# Designing a nanobody against a nuclear transport factor 2 family protein

The starting design is a nanobody that sits against loops and an adjoining helix of a nuclear transport factor 2 family protein from Pseudonocardiaceae. Every structure and every effect on binding described here is computed, not measured.

Starting nanobody: QVQLQESGGGLVQAGGSLRLSCAASGTFITILTMGWYRQAPGKERELVAGIFPNGVASYADSVKGRFTISRDNAKNTVYLQMNSLKPEDTAVYYCAVFVNDYSSPPPQNYYWGQGTQVTVSS

Target: MGSLGELAAAHVRRFNEAVRTGDWSTFADGFTEDATVTFTGPPVPAMAGRAAIEAGYRSAPPDDTITALATREAGDQVEVAYAWDKAPGELAGTMTLQVANGLITRLAVRLD

Numbering runs sequentially along each chain, without an antibody scheme. The binder's T33, Y37, L47, F98 and Y110 gather around the target's proline-rich loop, G41 to P45. In the binder's second complementarity-determining region (CDR2), F52 bridges that loop and target G56 and A60, while P53 and N54 meet target S59. In CDR3, N100 and Y102 reach target W84. Each step modifies the incumbent, the best design so far.

Step 1. N54K with Y102L is predicted to be very harmful, leaving no reliable pose. Binder N54 had rested on target S59, and Y102 on target W84, K86 and A87. Either the long, charged lysine or the missing aromatic ring could be responsible.

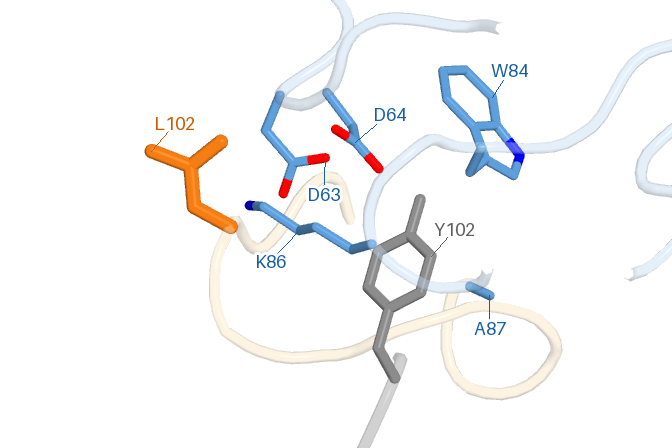
Y102L laid onto the earlier pose near target W84, K86 and A87, with the old side chain gray, the new one orange and target residues blue. Each close-up shows one of several predicted models, with close polar atoms joined by dashes; a bond that most other predictions lack is treated as absent in the text.

Step 2. Y102H is predicted to be harmless but no improvement, so the incumbent stands. The smaller ring gives up target K86 and A87 but stays against W84 and hydrogen-bonds to it, while binder F98 gains target V44. These changes may roughly cancel.

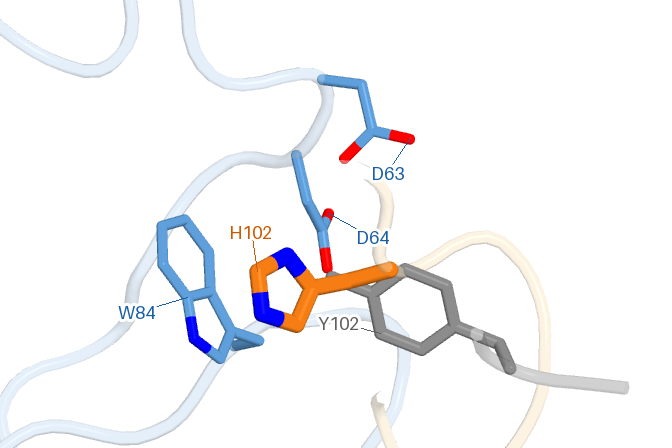
Y102H near target D63, D64 and W84, with the old binder laid onto the new pose.

Step 3. For T33W, the prediction is very harmful. The CDR1 threonine fits against target P43 and V44, whereas the variant cannot be placed with confidence. Tryptophan is probably too bulky here.

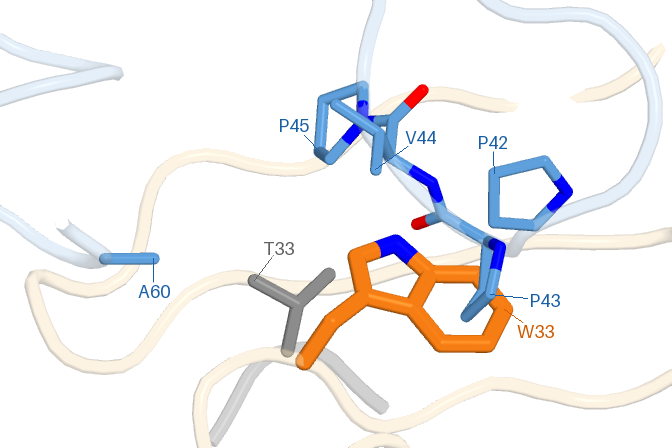
T33W laid onto the earlier pose beside target P43, V44 and P45.

Step 4. N54G is predicted to be very harmful, and no dependable complex emerges. Asparagine touches target S59 and hydrogen-bonds to it through its own backbone. Glycine could still make that bond, which points to lost packing or a looser CDR2 turn.

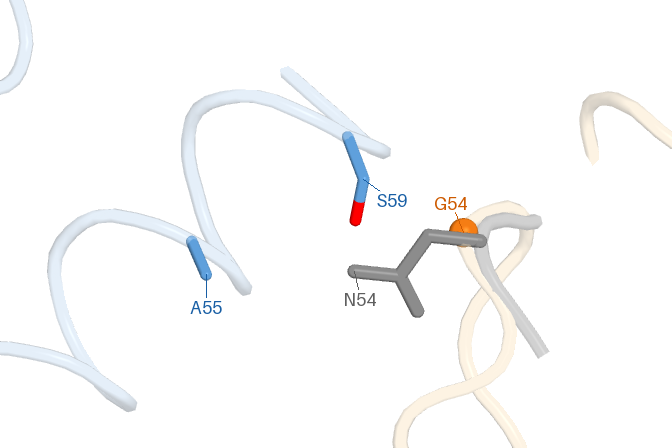
N54G beside target A55 and S59.

Step 5. The replacement F52N is expected to be very harmful. Phenylalanine lies against target V44, P45, M47, G56 and A60, and without it the pose becomes uncertain. A small polar amide is presumably poor cover for this nonpolar patch.

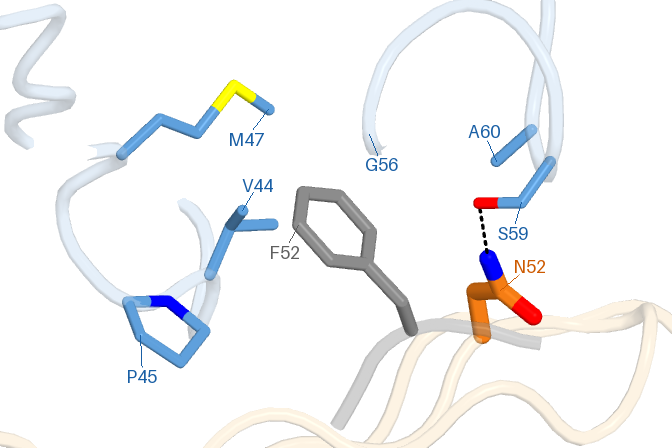
F52N among target V44, P45, M47, G56 and A60.

Step 6. Together, F52Y and Y110N are predicted to be very harmful, with no convincing pose. One brings a hydroxyl to the nonpolar patch; the other removes a tyrosine that covers target G41 and P42 and hydrogen-bonds to the G41 backbone. Their effects cannot be separated.

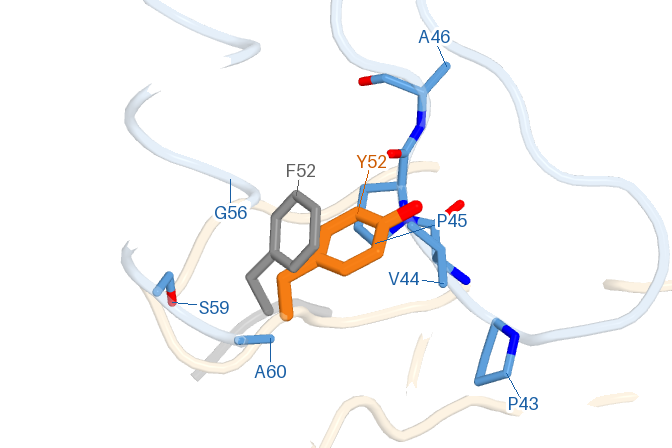
F52Y laid onto the earlier pose near target V44, P45, G56 and A60.

Step 7. Pairing N54S with A57K is predicted to be very harmful, and the binder's placement becomes unreliable. Serine shortens the side chain against target S59, while lysine adds length and charge where alanine grazed target P45. Either could disturb CDR2.

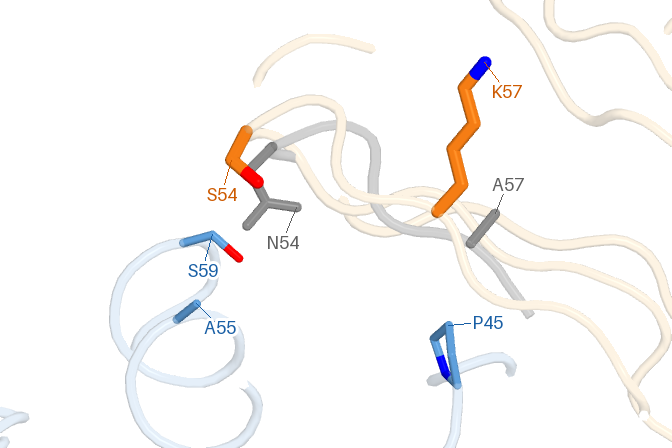
N54S and A57K with target P45, A55 and S59.

Step 8. G50E comes out as very harmful in the prediction. This CDR2 glycine only brushes target P43 and P45, yet the variant has no trustworthy pose. Having no side chain here may leave room for those prolines.

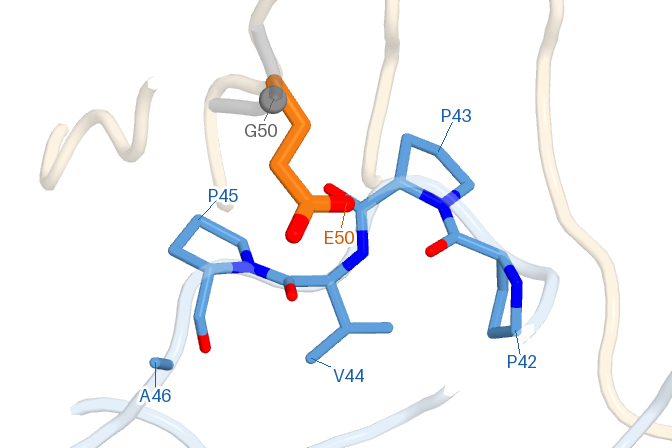
G50E laid onto the earlier pose beside target P43, V44 and P45.

Step 9. V56E is predicted to be helpful and enters the incumbent. Valine and glutamate both merely skim target P45, so these contacts do not explain the gain. A charged side chain may suit a partly exposed position.

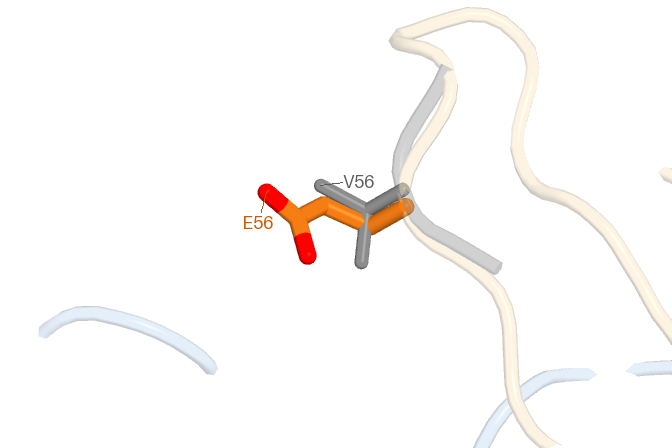
V56E, with no target residue close enough to draw.

Step 10. Y102H, now alongside E56, is predicted to be harmful. The incumbent's tyrosine hydrogen-bonds to target D64 and leans on K86. Histidine trades that bond for bonds to target D63 and W84, while binder Q108 loses target W84 and F98 gains target V44. Extra hydrogen bonds do not guarantee improvement.

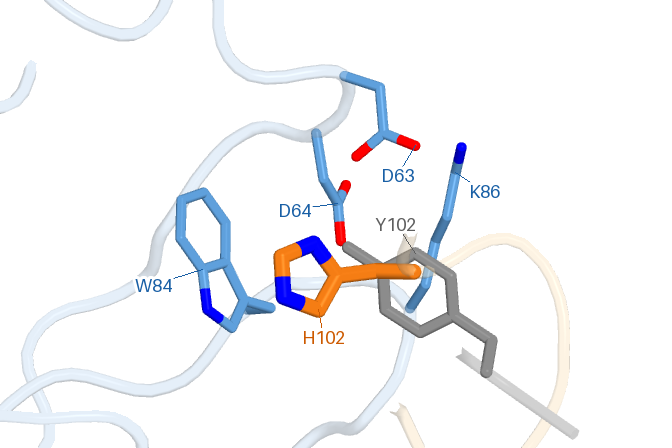
Y102H near target D63, D64, W84 and K86, with the old binder laid onto the new pose.

Step 11. The computed effect of Y110G is very harmful, with no settled pose. Glycine removes the ring lying over target G41 and P42, along with its hydroxyl. CDR3 probably needs a substantial side chain here, for packing or for its own shape.

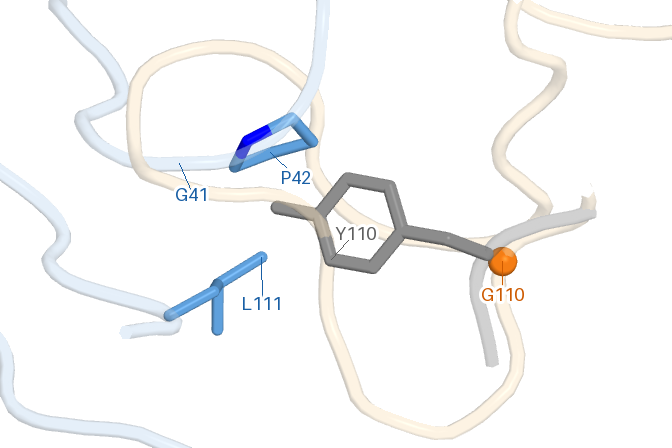
Y110G laid onto the earlier pose near target G41, P42 and L111.

Step 12. I29V is predicted to be very helpful and is carried forward. Neither residue makes lasting contact with the target, but nearby binder L32 now reaches target A60. Binder T33 gains target P45 and exchanges packing against P43 for a hydrogen bond to its backbone, while binder Y110 loses its bond to target G41. Trimming a methyl group may let CDR1 settle more favorably.

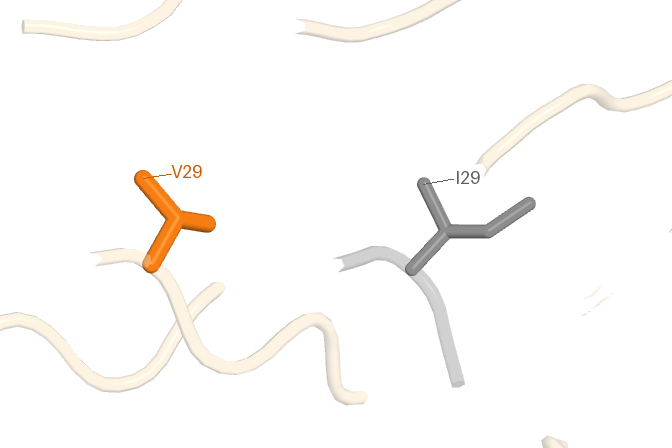
I29V, with the old binder laid onto the new pose and no target residue close enough to draw.

Step 13. Y102H with N109A is predicted to be helpful, and both join the incumbent. Tyrosine had rested against target D63 and K86; histidine hydrogen-bonds to D63, and binder P105 takes up the K86 contact. Binder position 109 has no persistent contact before or after. Since histidine alone did not help earlier, the gain could reflect A109, the V29 background or a combination.

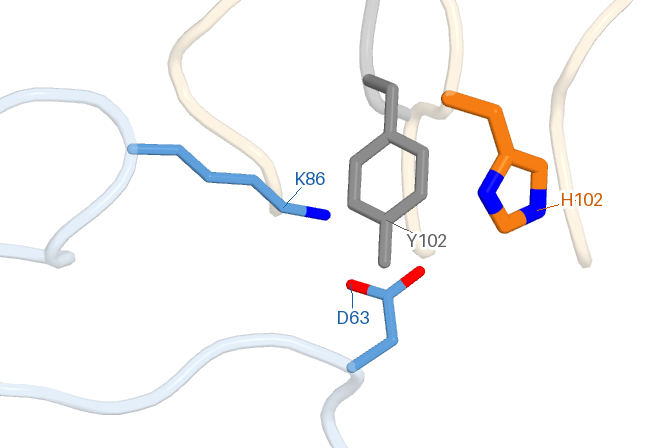
Y102H beside target D63 and K86.

Step 14. Y110I is expected to be harmless, with no clear gain, and is not kept. Isoleucine retains target P42 but gives up G41 and L111, including a hydrogen bond to the L111 backbone. Nonpolar contact with P42 may be what matters most.

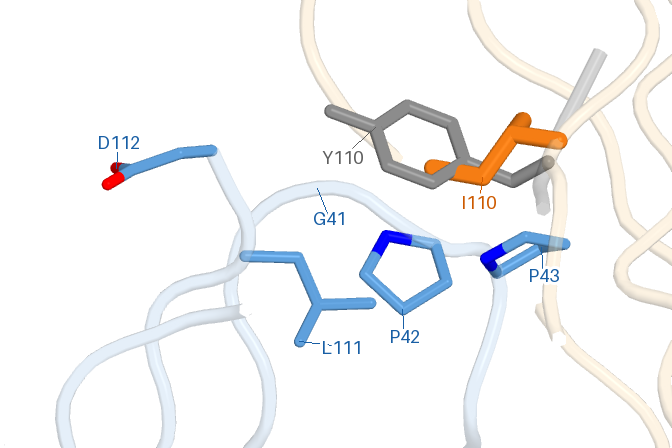
Y110I near target G41, P42 and L111.

Step 15. N54W is predicted to be very harmful. Tryptophan touches target A55 and S59, but the backbone hydrogen bond disappears. Binder P53 also loses target S59 and A60, and F52 loses target A60, suggesting that the large ring pries CDR2 away.

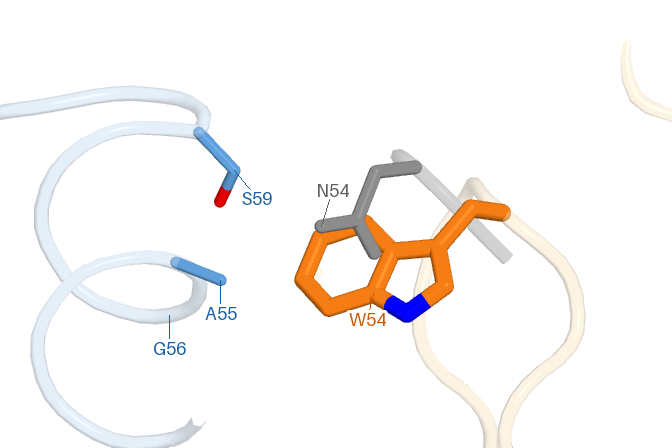
N54W beside target A55, G56 and S59.

Step 16. Combining P53E and Y110L gives a harmful prediction. Glutamate swaps proline's packing against target S59 and A60 for a backbone hydrogen bond to S59, and leucine keeps only target P42. The tolerated isoleucine in step 14 casts suspicion on P53E, though neither replacement is isolated.

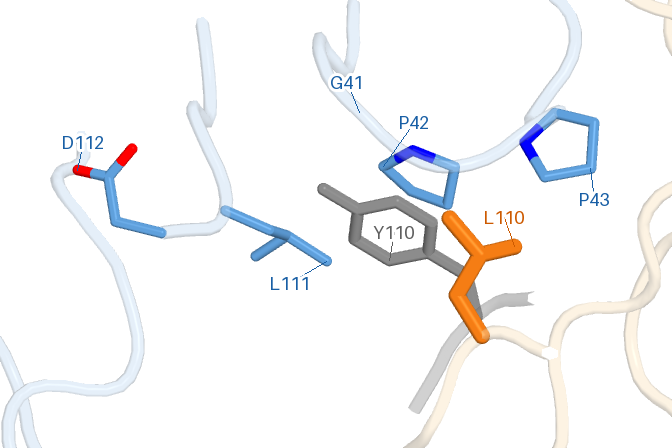
Y110L near target G41, P42 and L111.

Step 17. A57M is predicted to be very harmful, leaving the pose in doubt. Alanine's faint contact with target P45 does not explain so large an effect. As may be true of the earlier lysine, a long side chain could disrupt the shape of CDR2.

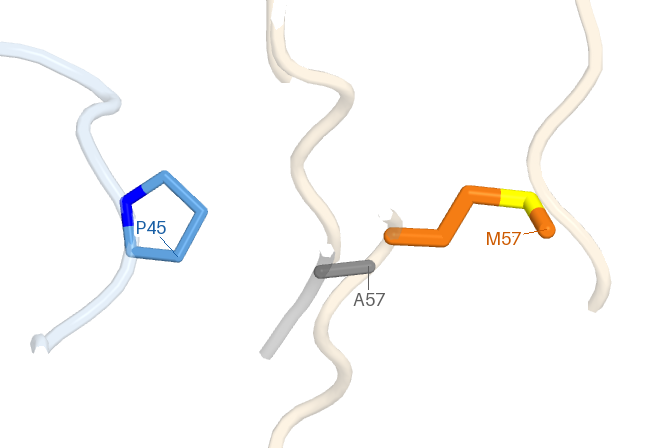
A57M beside target P45.

Step 18. With F52I, the modelled outcome is very harmful. Of the patch that phenylalanine covers, isoleucine reaches only target P45, which binder T33 no longer touches. Hydrophobicity alone seems insufficient without the ring's breadth.

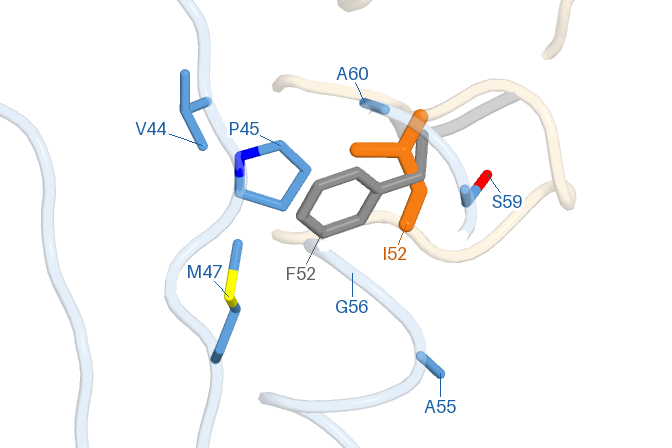
F52I among target V44, P45, M47, G56 and A60.

Step 19. T33H with F98S is predicted to be harmful. Histidine adds packing against target P43 and A60 but lacks threonine's bond to the P43 backbone. Serine only grazes target P42 and P43, where phenylalanine covered P42, V44 and L111. Binder F52 also loses target V44 and A60. Either replacement could account for the decline.

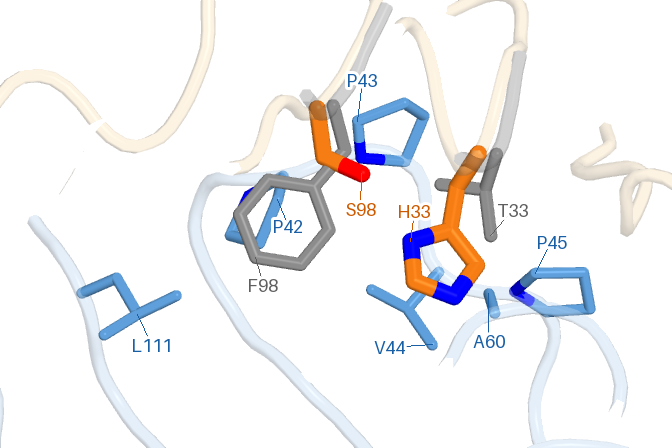
T33H and F98S with target P42 to P45, A60 and L111.

The best design is the incumbent from step 13, carrying I29V, V56E, Y102H and N109A. It is predicted to be far better than the start, with a confidently modelled interface.

Final nanobody: QVQLQESGGGLVQAGGSLRLSCAASGTFVTILTMGWYRQAPGKERELVAGIFPNGEASYADSVKGRFTISRDNAKNTVYLQMNSLKPEDTAVYYCAVFVNDHSSPPPQAYYWGQGTQVTVSS

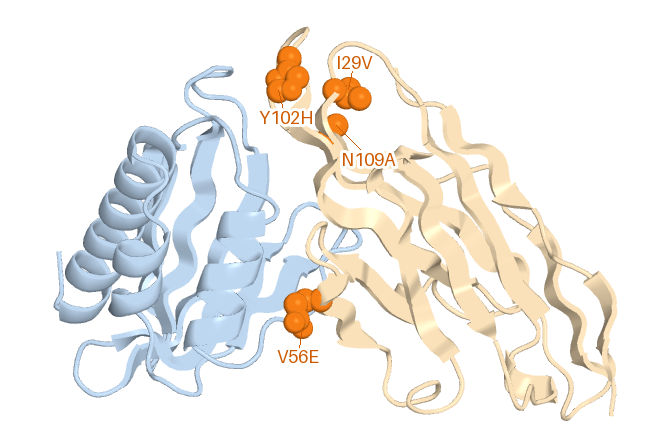
The final complex, with the target pale blue, the binder pale orange and side chains that differ from the start as orange spheres.

Against this target, the predictions favor close, largely nonpolar packing around its G41 to P45 loop, supported by hydrogen bonds from binder T33 and Y37 to the loop's backbone. On the binder, they favor phenylalanine at 52, asparagine at 54 and a sizeable hydrophobic side chain, tyrosine or isoleucine, at 110. P53 and F98 look worth keeping, although the evidence comes from paired replacements. CDR3 covers target D63, W84 and K86, where the value of binder H102 depends on the surrounding sequence.

The predictions disfavor tryptophan at binder position 33, long or charged side chains at 50 and 57, and glycine at 54 or 110. They favor preserving the central contacts and adjusting their surroundings, as with valine at 29 and glutamate at 56.